Engineer: The target is a TfoX/Sxy family protein from the Terrabacteria group: MESPRLIQSHSAEAAFAELVERYRGRPGVTTGTGFGASPGLRIAGRIFAMLIQGSLVVKLPAARVDELLTSGVGQPFDAGRGRPMREWVTIPESSLGEWRPLTAEAFAFVSDRR

The starting nanobody, numbered sequentially along its chain, is: QVQLVESGGGLVQAGGSLRLSCAASGFTVSDYSSHWYRQAPGKEREWVAAIFPGGGSTHYADSVKGRFTISRDNAKNTVYLQMNSLKPEDTAVYYCNVYRYLSRRSYDSYWGQGTQVTVSA

Predicted structure:
């Protein structure tokens, strides 16, 4: 029997494409991460959101990252270095509803940094 | 009842073209972003293209840019994928998906059953 996972498990790509559509027309916003084929969003050249292995990865203040880790909405993001990044958090597809508001927080955070 | 039905797949030689259709029933397709995905045997499913509500802006995976065109006919409640300059690596089952964000707690996502595309060398 065919796997039901083919029916449901790829909303992440559709959801991220919607985020790209929301930000694409704003001044200073570009797409991509600057490396490889990973989808991403940048403001003034700085990444604020990425899609990594079906999860959203966003840049947020460290205190906000800690809140998201404590609540279970987010998971640590370590970029393969063996320790979590303080201002980055992974938001799994199981928290898909949080992707739009958290990306807005990330956009504001990264936009306000000088 | 919500339903998406893909059609138009088949066998084609490399360099050829196919047009896939995704007919929606039970809802208005233009209220959703519409997407094509594909999955080759033994590989993970890959996002291919999207068309958005309103003005119909489009997005494509790098692997298909310039060769594939997504479109929508609102009167027929149908989404299309025009595939040109086909390569053997485009061989896959192609799936139609619609997506709509509703709230922090909710979204709609519906899938079709897929249509096979086979590109021979």
């Amino acid at each position: 029997m065919e796997s039901p996972r083919l029916i449901q498990s790829h909303s992440a790509e559709a959801a991220f494409a919607e985020l790209v559509e929301r930000y694409r027309g704003r001044p200073g916003v570009t797409t991509g991460t600057g490396f490889g084929a990973s989808p991403g969003l940048r403001i003034a050249g700085r990444i604020f959101a990425m899609l990594i292995q079906g999860s959203l990865v966003v840049k947020l203040p460290a205190a906000r990252v800690d809140e998201l880790l404590t609540s279970g909405v987010g998971q640590p993001f370590d970029a393969g270095r063996g320790r979590p990044m303080r201002e980055w958090v992974t938001i799994p597809e199981s928290s898909l509803g949080e992707w739009r508001p958290l990306t807005a927080e990330a956009f504001a955070f990264v936009s306000d940094r000088r | 009842q919500v339903q998406l039905v893909e059609s138009g797949g088949g066998l084609v030689q490399a360099g050829g073209s196919l047009r896939l259709s995704c007919a929606a029933s039970g809802f208005t397709v233009s209220d959703y972003s519409s997407h094509w995905y594909r999955q080759a045997p033994g590989k993970e499913r890959e996002w291919v293209a999207a068309i958005f509500p309103g003005g119909g802006s489009t997005h494509y995976a790098d692997s298909v840019k310039g060769r594939f065109t997504i479109s929508r006919d609102n009167a027929k409640n149908t989404v299309y994928l025009q595939m040109n300059s086909l390569k053997p690596e485009d061989t896959a089952v192609y799936y139609c998906n619609v997506y709509r964000y509703l709230s922090r707690r909710s979204y709609d996502s519906y899938w079709g059953q897929g249509t096979q595309v086979t590109v021979s060398a």

Analyst: All structures and outcomes here come from comparing computed models, not from measurements.

Engineer: The nanobody's CDR3 residue S103 grazes the target's G97, and S109 hydrogen-bonds to the target's S11. If S103L+S109D were made, would predicted binding suffer?

Analyst: Yes, badly. The model cannot place this variant reliably. Aspartate may suit the S11 contact poorly, or leucine may disturb the loop.

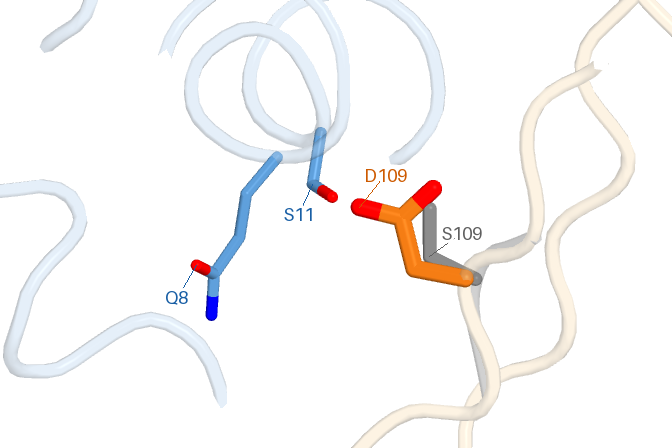
S109D overlaid on the starting pose near Q8 and S11, with the old side chain gray, the new one orange and target residues blue. Throughout, dashed lines are the polar contacts of just the one model drawn; the discussion ignores those that don't recur across predictions.

Engineer: Also in CDR3, Y99 lies against the target's A14, A15 and E18, and Y107 against S11 and L96. How's binding affected by Y99L+Y107F?

Analyst: Hardly at all, as predicted, so the starting design stays the baseline. The pose shifts: L99 has no consistent contact and F107 only brushes the target's I7. Our R104 stops nestling against E98, while our Y101 gains E18, which may compensate.

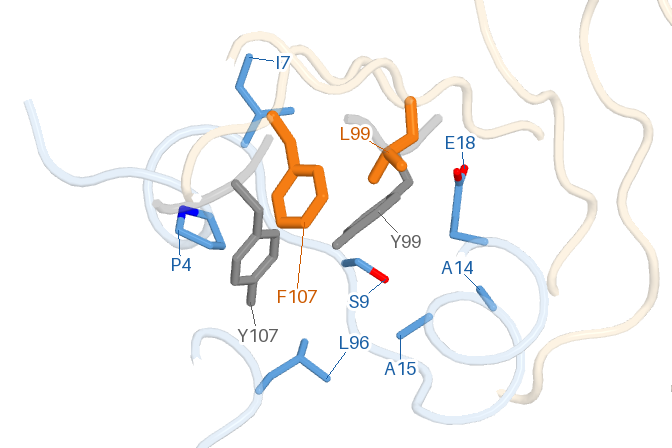
Y99L+Y107F with target residues including I7, A14, A15, E18 and L96.

Engineer: Y101 in CDR3 rests on the target's G97 and R100. Might Y101V+Y107F be expected to bind more poorly?

Analyst: Yes, far more poorly, with no dependable docking. Since F107 is tolerated alongside L99, suspicion falls on the short, branched valine, though the pairing could matter.

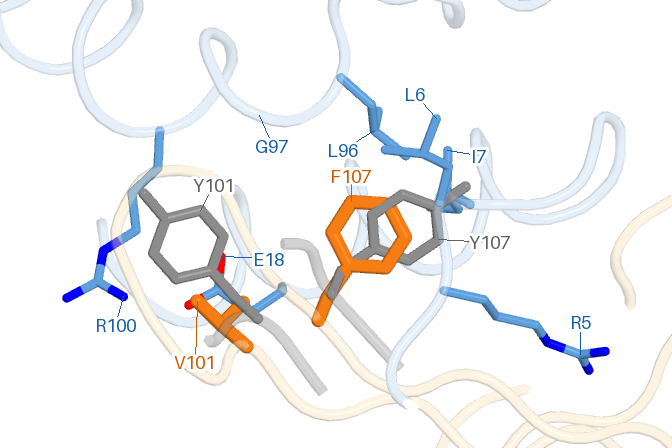
Y101V+Y107F with target residues including E18, L96, G97 and R100.

Engineer: H59 in CDR2 touches the target's V20 and R24 and hydrogen-bonds to E21. Would H59Q+Y101Q, which also replaces that tyrosine, bind less well than the baseline?

Analyst: No, it is predicted to bind far better and becomes the baseline. Q59 keeps the E21 bond, adds one to the target's A17 backbone, and lies along A17 and V20. Our T58 backbone gains a bond to R24. Q101 only skims the target, and our R104 loses some contact with E98. The flexible glutamine at 59 probably fits this helix better, though the two mutations aren't separated.

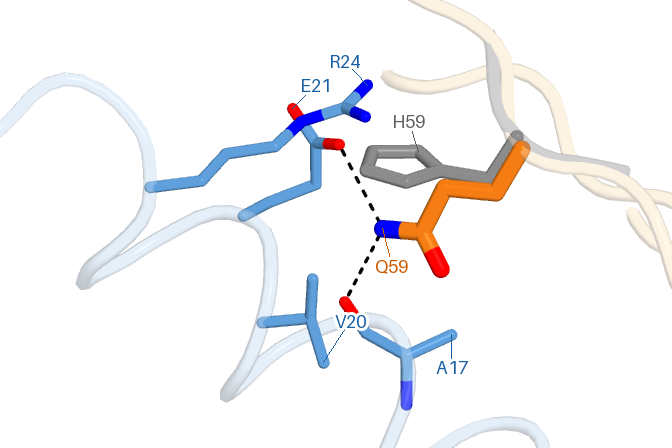
H59Q beside the target's A17, V20, E21 and R24.

Engineer: T28 in CDR1 has no regular contact, while Q59 bonds to the target's A17 and E21. If T28S+Q59H were made, would modelled binding suffer?

Analyst: Yes, greatly. S28 also stays clear of the target. Histidine keeps V20 and E21 but loses A17, and the pose shifts. Our T58 loses R24, and framework Y37 loses the target's E13 and A14. That supports glutamine at 59 as an anchor.

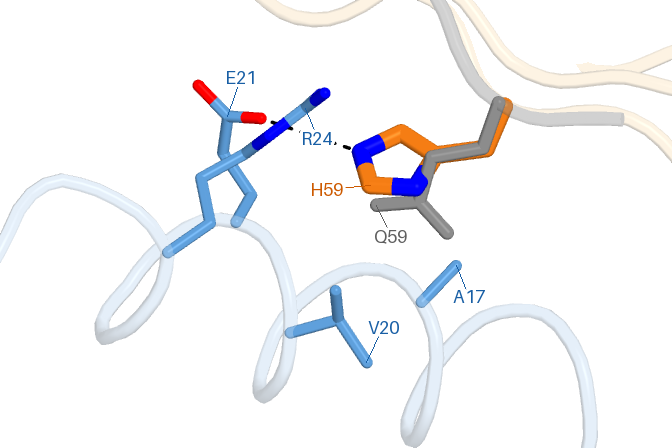
Q59H beside the target's A17, V20, E21 and R24.

Engineer: S57 in CDR2 hydrogen-bonds to the target's E21, and Y107 still covers S11 and L96. How's binding affected by S57D+Y107N?

Analyst: Little change is predicted, and the baseline stays. D57 puts a negative charge beside the acidic E21, and N107 only grazes its neighbors. The contacts don't explain why that costs so little.

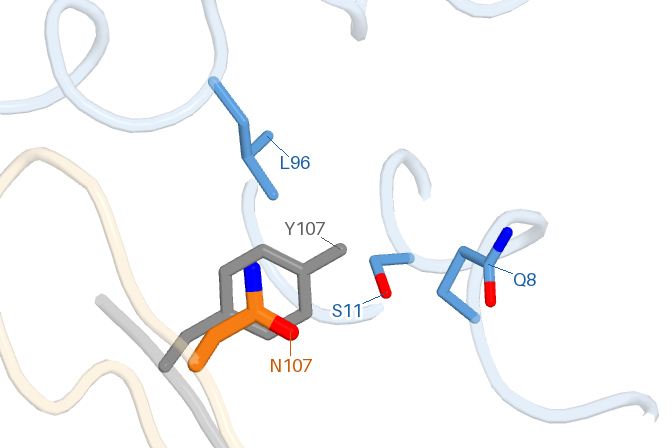
Y107N near the target's Q8, S11 and L96.

Engineer: F52 in CDR2 sits against the target's A17, E18 and E21, and Y99 now against S11, A14 and A15. Might F52L+Y99V be expected to bind more poorly?

Analyst: Yes, much poorer binding is expected, and no convincing complex forms. Both mutations remove rings from the target helix, so lost surface coverage is a plausible cause.

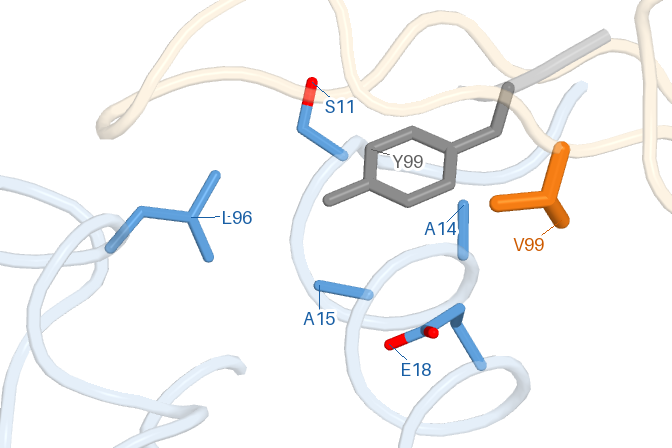
Y99V near the target's S11, A14, A15, E18 and L96.

Engineer: Would S57G+Y99N, changing our serine at the target's E21 and our tyrosine over its alanines, bind less well than the baseline?

Analyst: Yes, far less well in the prediction, which finds no reliable placement. Glycine has no hydroxyl for E21, and small, polar asparagine is probably a poor cover for alanine methyl groups.

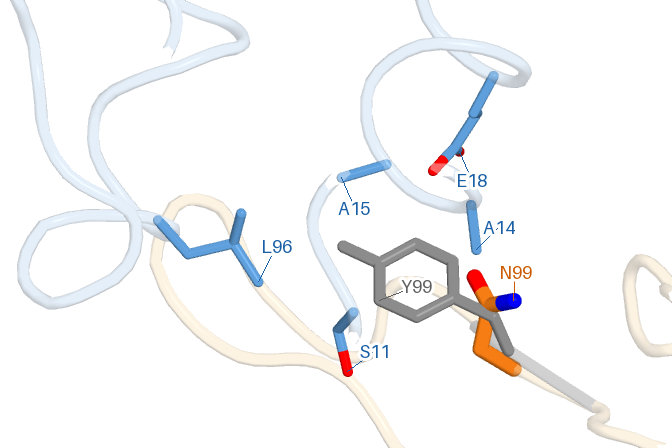
Y99N overlaid on the baseline pose near the target's S11, A14, A15 and E18.

Engineer: R104 in CDR3 forms a salt bridge with the target's E98 and touches P101. If S57R+R104G were made, changing it and the serine at E21, would predicted binding suffer?

Analyst: Yes. R57 makes a salt bridge with E21 but approaches the target's positively charged R24. G104 loses contact, although our R105 moves onto G97 and E98, and Q101 onto R100. Repulsion or the missing E98 bridge may outweigh those gains.

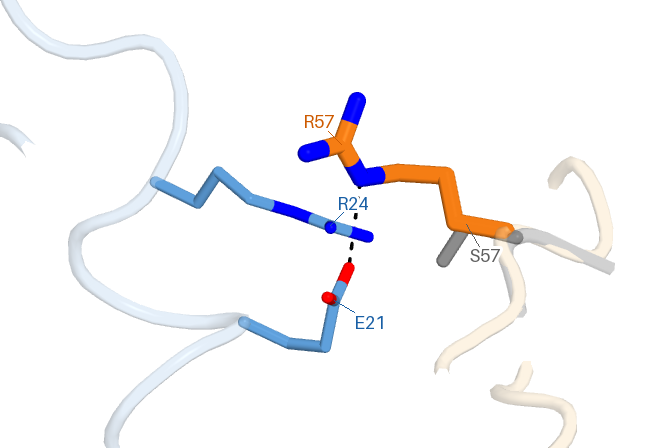
S57R beside the target's E21 and R24.

Engineer: F52 lies on the target helix, and T58 bonds to the target's R24 through its backbone. How's binding affected by F52Y+T58I?

Analyst: Very negatively, by prediction, leaving the docking uncertain. Tyrosine's added hydroxyl may not fit among A17, E18 and E21, but isoleucine could also contribute.

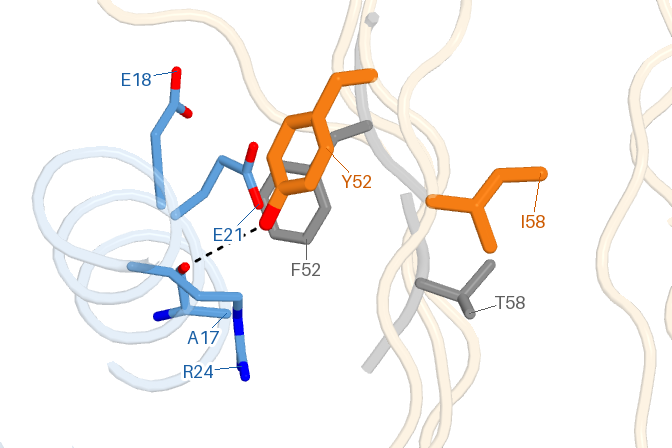
F52Y+T58I near the target's A17, E18, E21 and R24.

Engineer: Might F52L+Y107F, altering our rings at the target's A17 and L96, be expected to bind more poorly?

Analyst: Yes, far more poorly, and the model settles on no clear arrangement. Both variants containing L52 fare this way, suggesting leucine cannot replace the flat phenyl ring, though neither isolates it.

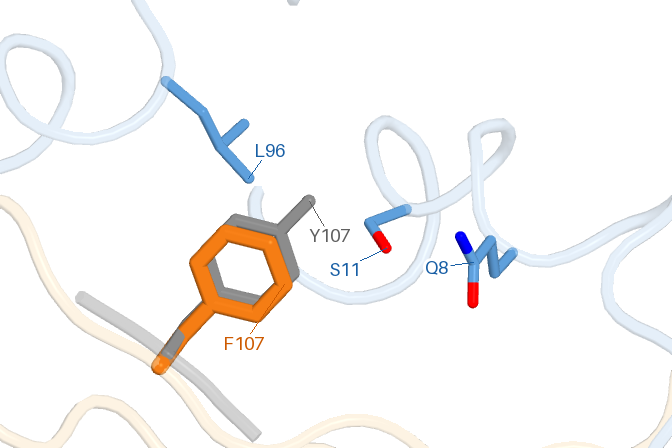
Y107F overlaid on the baseline pose near the target's Q8, S11 and L96.

Engineer: Would T58R+R104F, changing our partners for the target's R24 and E98, bind less well than the baseline?

Analyst: Yes, the prediction is much worse. R58 keeps the backbone bond, and F104 touches the target's P101 but cannot form the E98 salt bridge. That loss is a likely cost, and the new positive charge near R24 may be another.

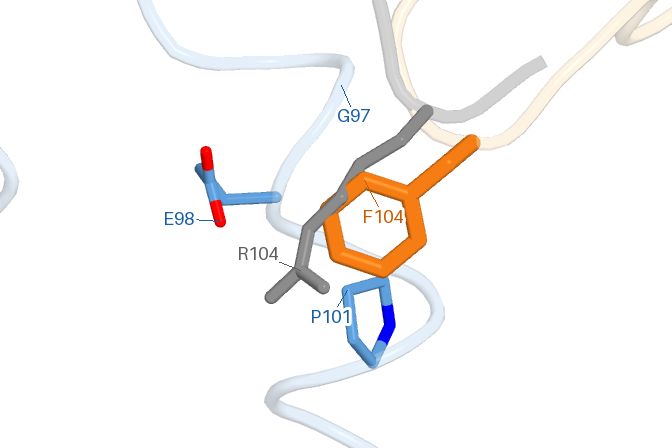
R104F near the target's G97, E98 and P101.

Engineer: Y99 and Y107 both touch the target's S11. If Y99N+Y107F were made, would modelled binding suffer?

Analyst: Yes, severely, with no trustworthy complex. F107 is tolerated with leucine at 99 in the starting design, so asparagine again looks a poor match for the target's alanines.

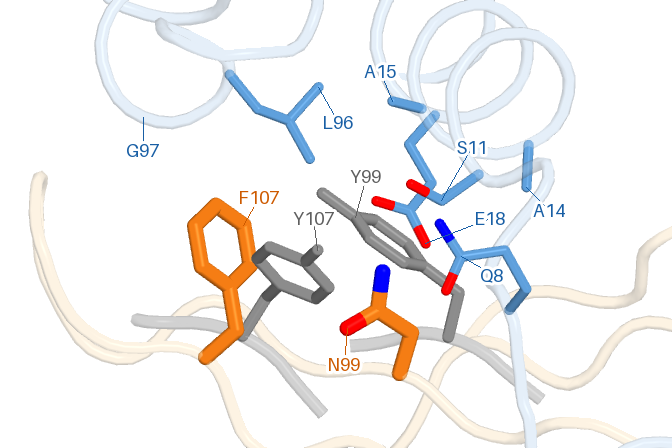
Y99N+Y107F with target residues including S11, A14, A15 and L96.

Engineer: How's binding affected by Y99R+Y107L, which replaces those same tyrosines?

Analyst: Negatively, the model says. R99 spans the target's A14 and A15 and forms a salt bridge with E18, while L107 just brushes L96. The pose shifts: our Y37 trades E13 and its A14 backbone bond for H10, and framework W47 gains A14. The new bridge apparently doesn't repay that rearrangement.

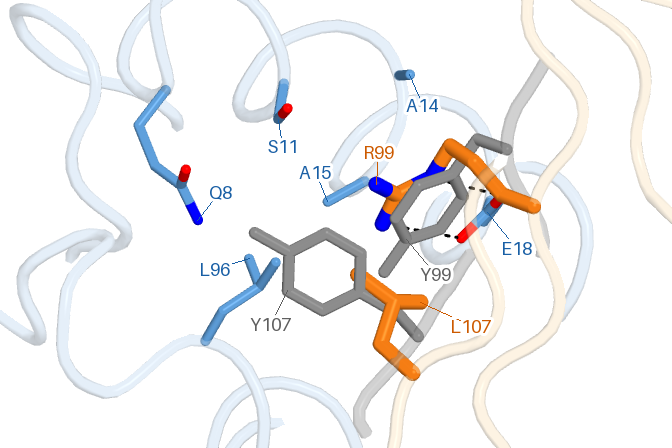
Y99R+Y107L with target residues including S11, A14, A15, E18 and L96.

Engineer: T58 holds the target's R24 by its backbone, and Y107 touches S11 and L96. Might T58V+Y107R be expected to bind more poorly?

Analyst: No, it should bind better, and it becomes the baseline. V58 retains the backbone bond, and R107 lies against L96, presumably using its long hydrocarbon stem. No new contact explains the gain, and neither mutation can be credited alone.

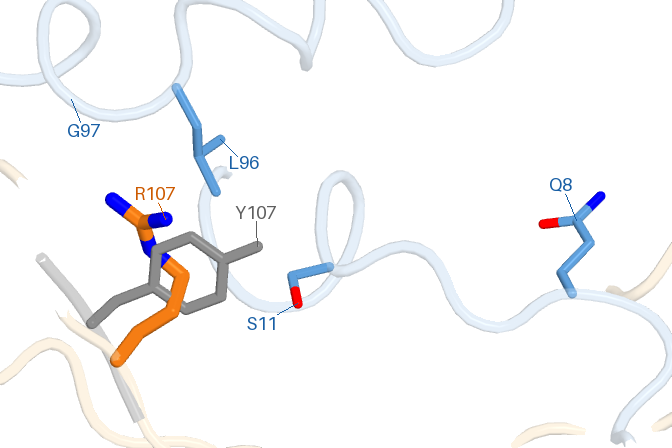
Y107R near the target's Q8, S11, L96 and G97.

Engineer: Would F52W+R107Q, changing our ring at the target's A17, E18 and E21 and our arginine at L96, bind less well than the baseline?

Analyst: Yes, far less well, as modelled, and its position is unresolved. Tryptophan may be too bulky against the helix, and losing R107 may add to the cost.

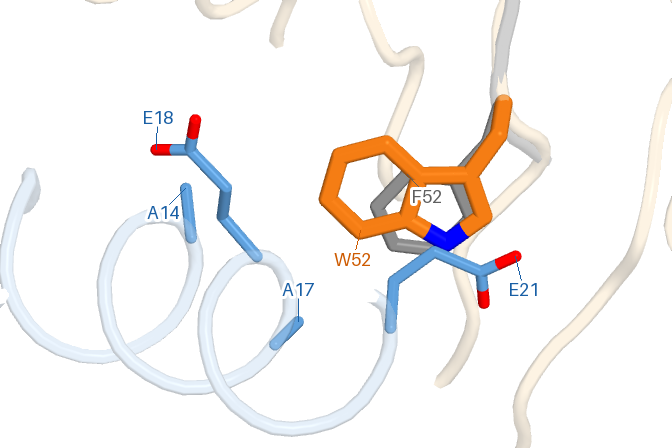
F52W near the target's A14, A17, E18 and E21.

Engineer: N97 in CDR3 lightly touches the target's A14, near the patch under F52. If F52E+N97R were made, would predicted binding suffer?

Analyst: Yes, heavily; no credible docking emerges. Glutamate would face the target's acidic E18 and E21 and probably be repelled, while arginine might crowd A14.

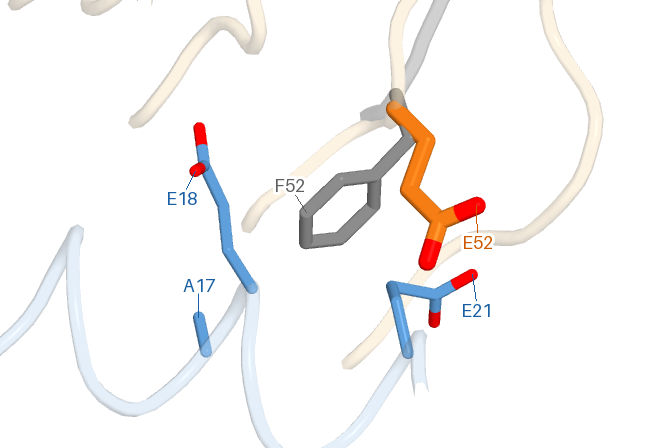
F52E overlaid on the baseline pose near the target's A17, E18 and E21.

Engineer: Y99 now covers the target's S11, A14, A15 and E18, and R107 meets L96. How's binding affected by Y99S+R107S?

Analyst: The predicted effect is strongly negative, with no well-defined complex. The serines are probably too short to fill the space these side chains occupy.

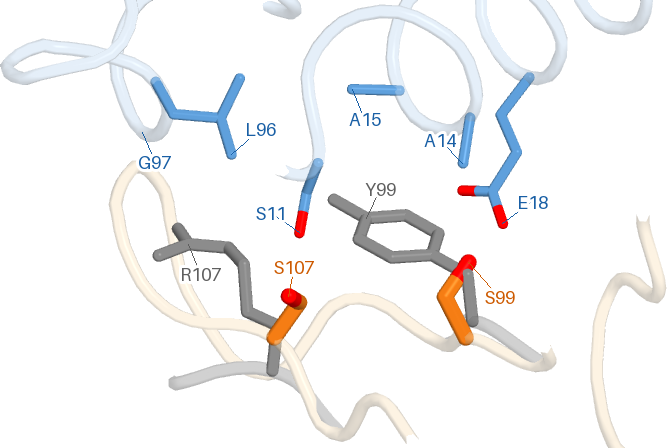
Y99S+R107S overlaid on the baseline pose near target residues including A14, A15, E18 and L96.

Engineer: S33 in CDR1 hydrogen-bonds to the target's E18, which our CDR3 residue R100 grazes. Might S33T+R100L be expected to bind more poorly?

Analyst: Yes, much more poorly, and the model cannot dock it with confidence. Threonine's extra methyl may hinder the bond, and leucine removes a positive charge near E18. Either could matter.

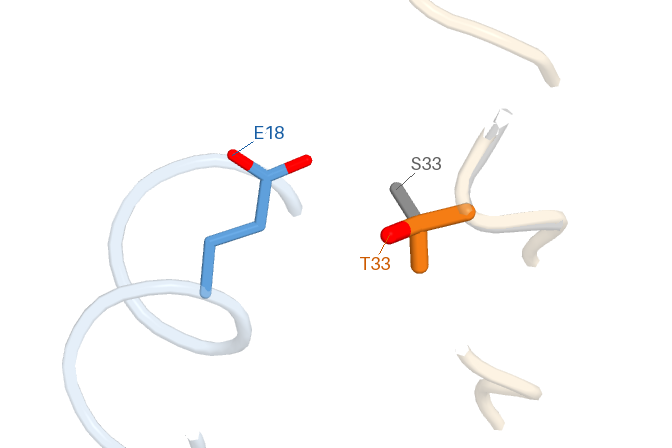
S33T overlaid on the baseline pose beside the target's E18.

Engineer: Which design is best overall?

Analyst: The one carrying T58V+H59Q+Y101Q+Y107R. It is predicted to bind far better than the start, with a moderately confident interface: QVQLVESGGGLVQAGGSLRLSCAASGFTVSDYSSHWYRQAPGKEREWVAAIFPGGGSVQYADSVKGRFTISRDNAKNTVYLQMNSLKPEDTAVYYCNVYRQLSRRSRDSYWGQGTQVTVSA

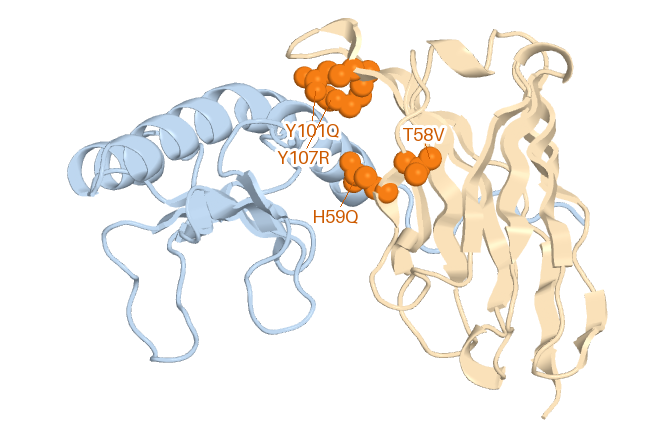
The final complex, with the target pale blue, the nanobody pale orange and the changed side chains as orange spheres.

Engineer: What does this target want from a binder?

Analyst: The predictions favor close coverage of its helix from E13 to E21. Our H35, Y37, R45 and W47 hold the E13 and A14 end, though none is varied here. Phenylalanine is favored at 52 over A17, E18 and E21, and tyrosine at 99 over A14 and A15, although leucine there is tolerated in one variant. Glutamine at 59 bonds to both the A17 backbone and E21, and serines at 33 and 57 supply hydroxyls to the glutamates.

Around that core, the predictions favor arginine at 104 for the target's E98, a backbone bond from 58 to R24, and glutamine at 101. Position 107 accepts several side chains, with arginine there and valine at 58 the preferred pair.

They argue against replacing F52, putting small residues at 99, removing the charge at 104, or adding salt bridges that bring like charges together or displace Y37. Since all mutations come in pairs, these single-position preferences remain inferences.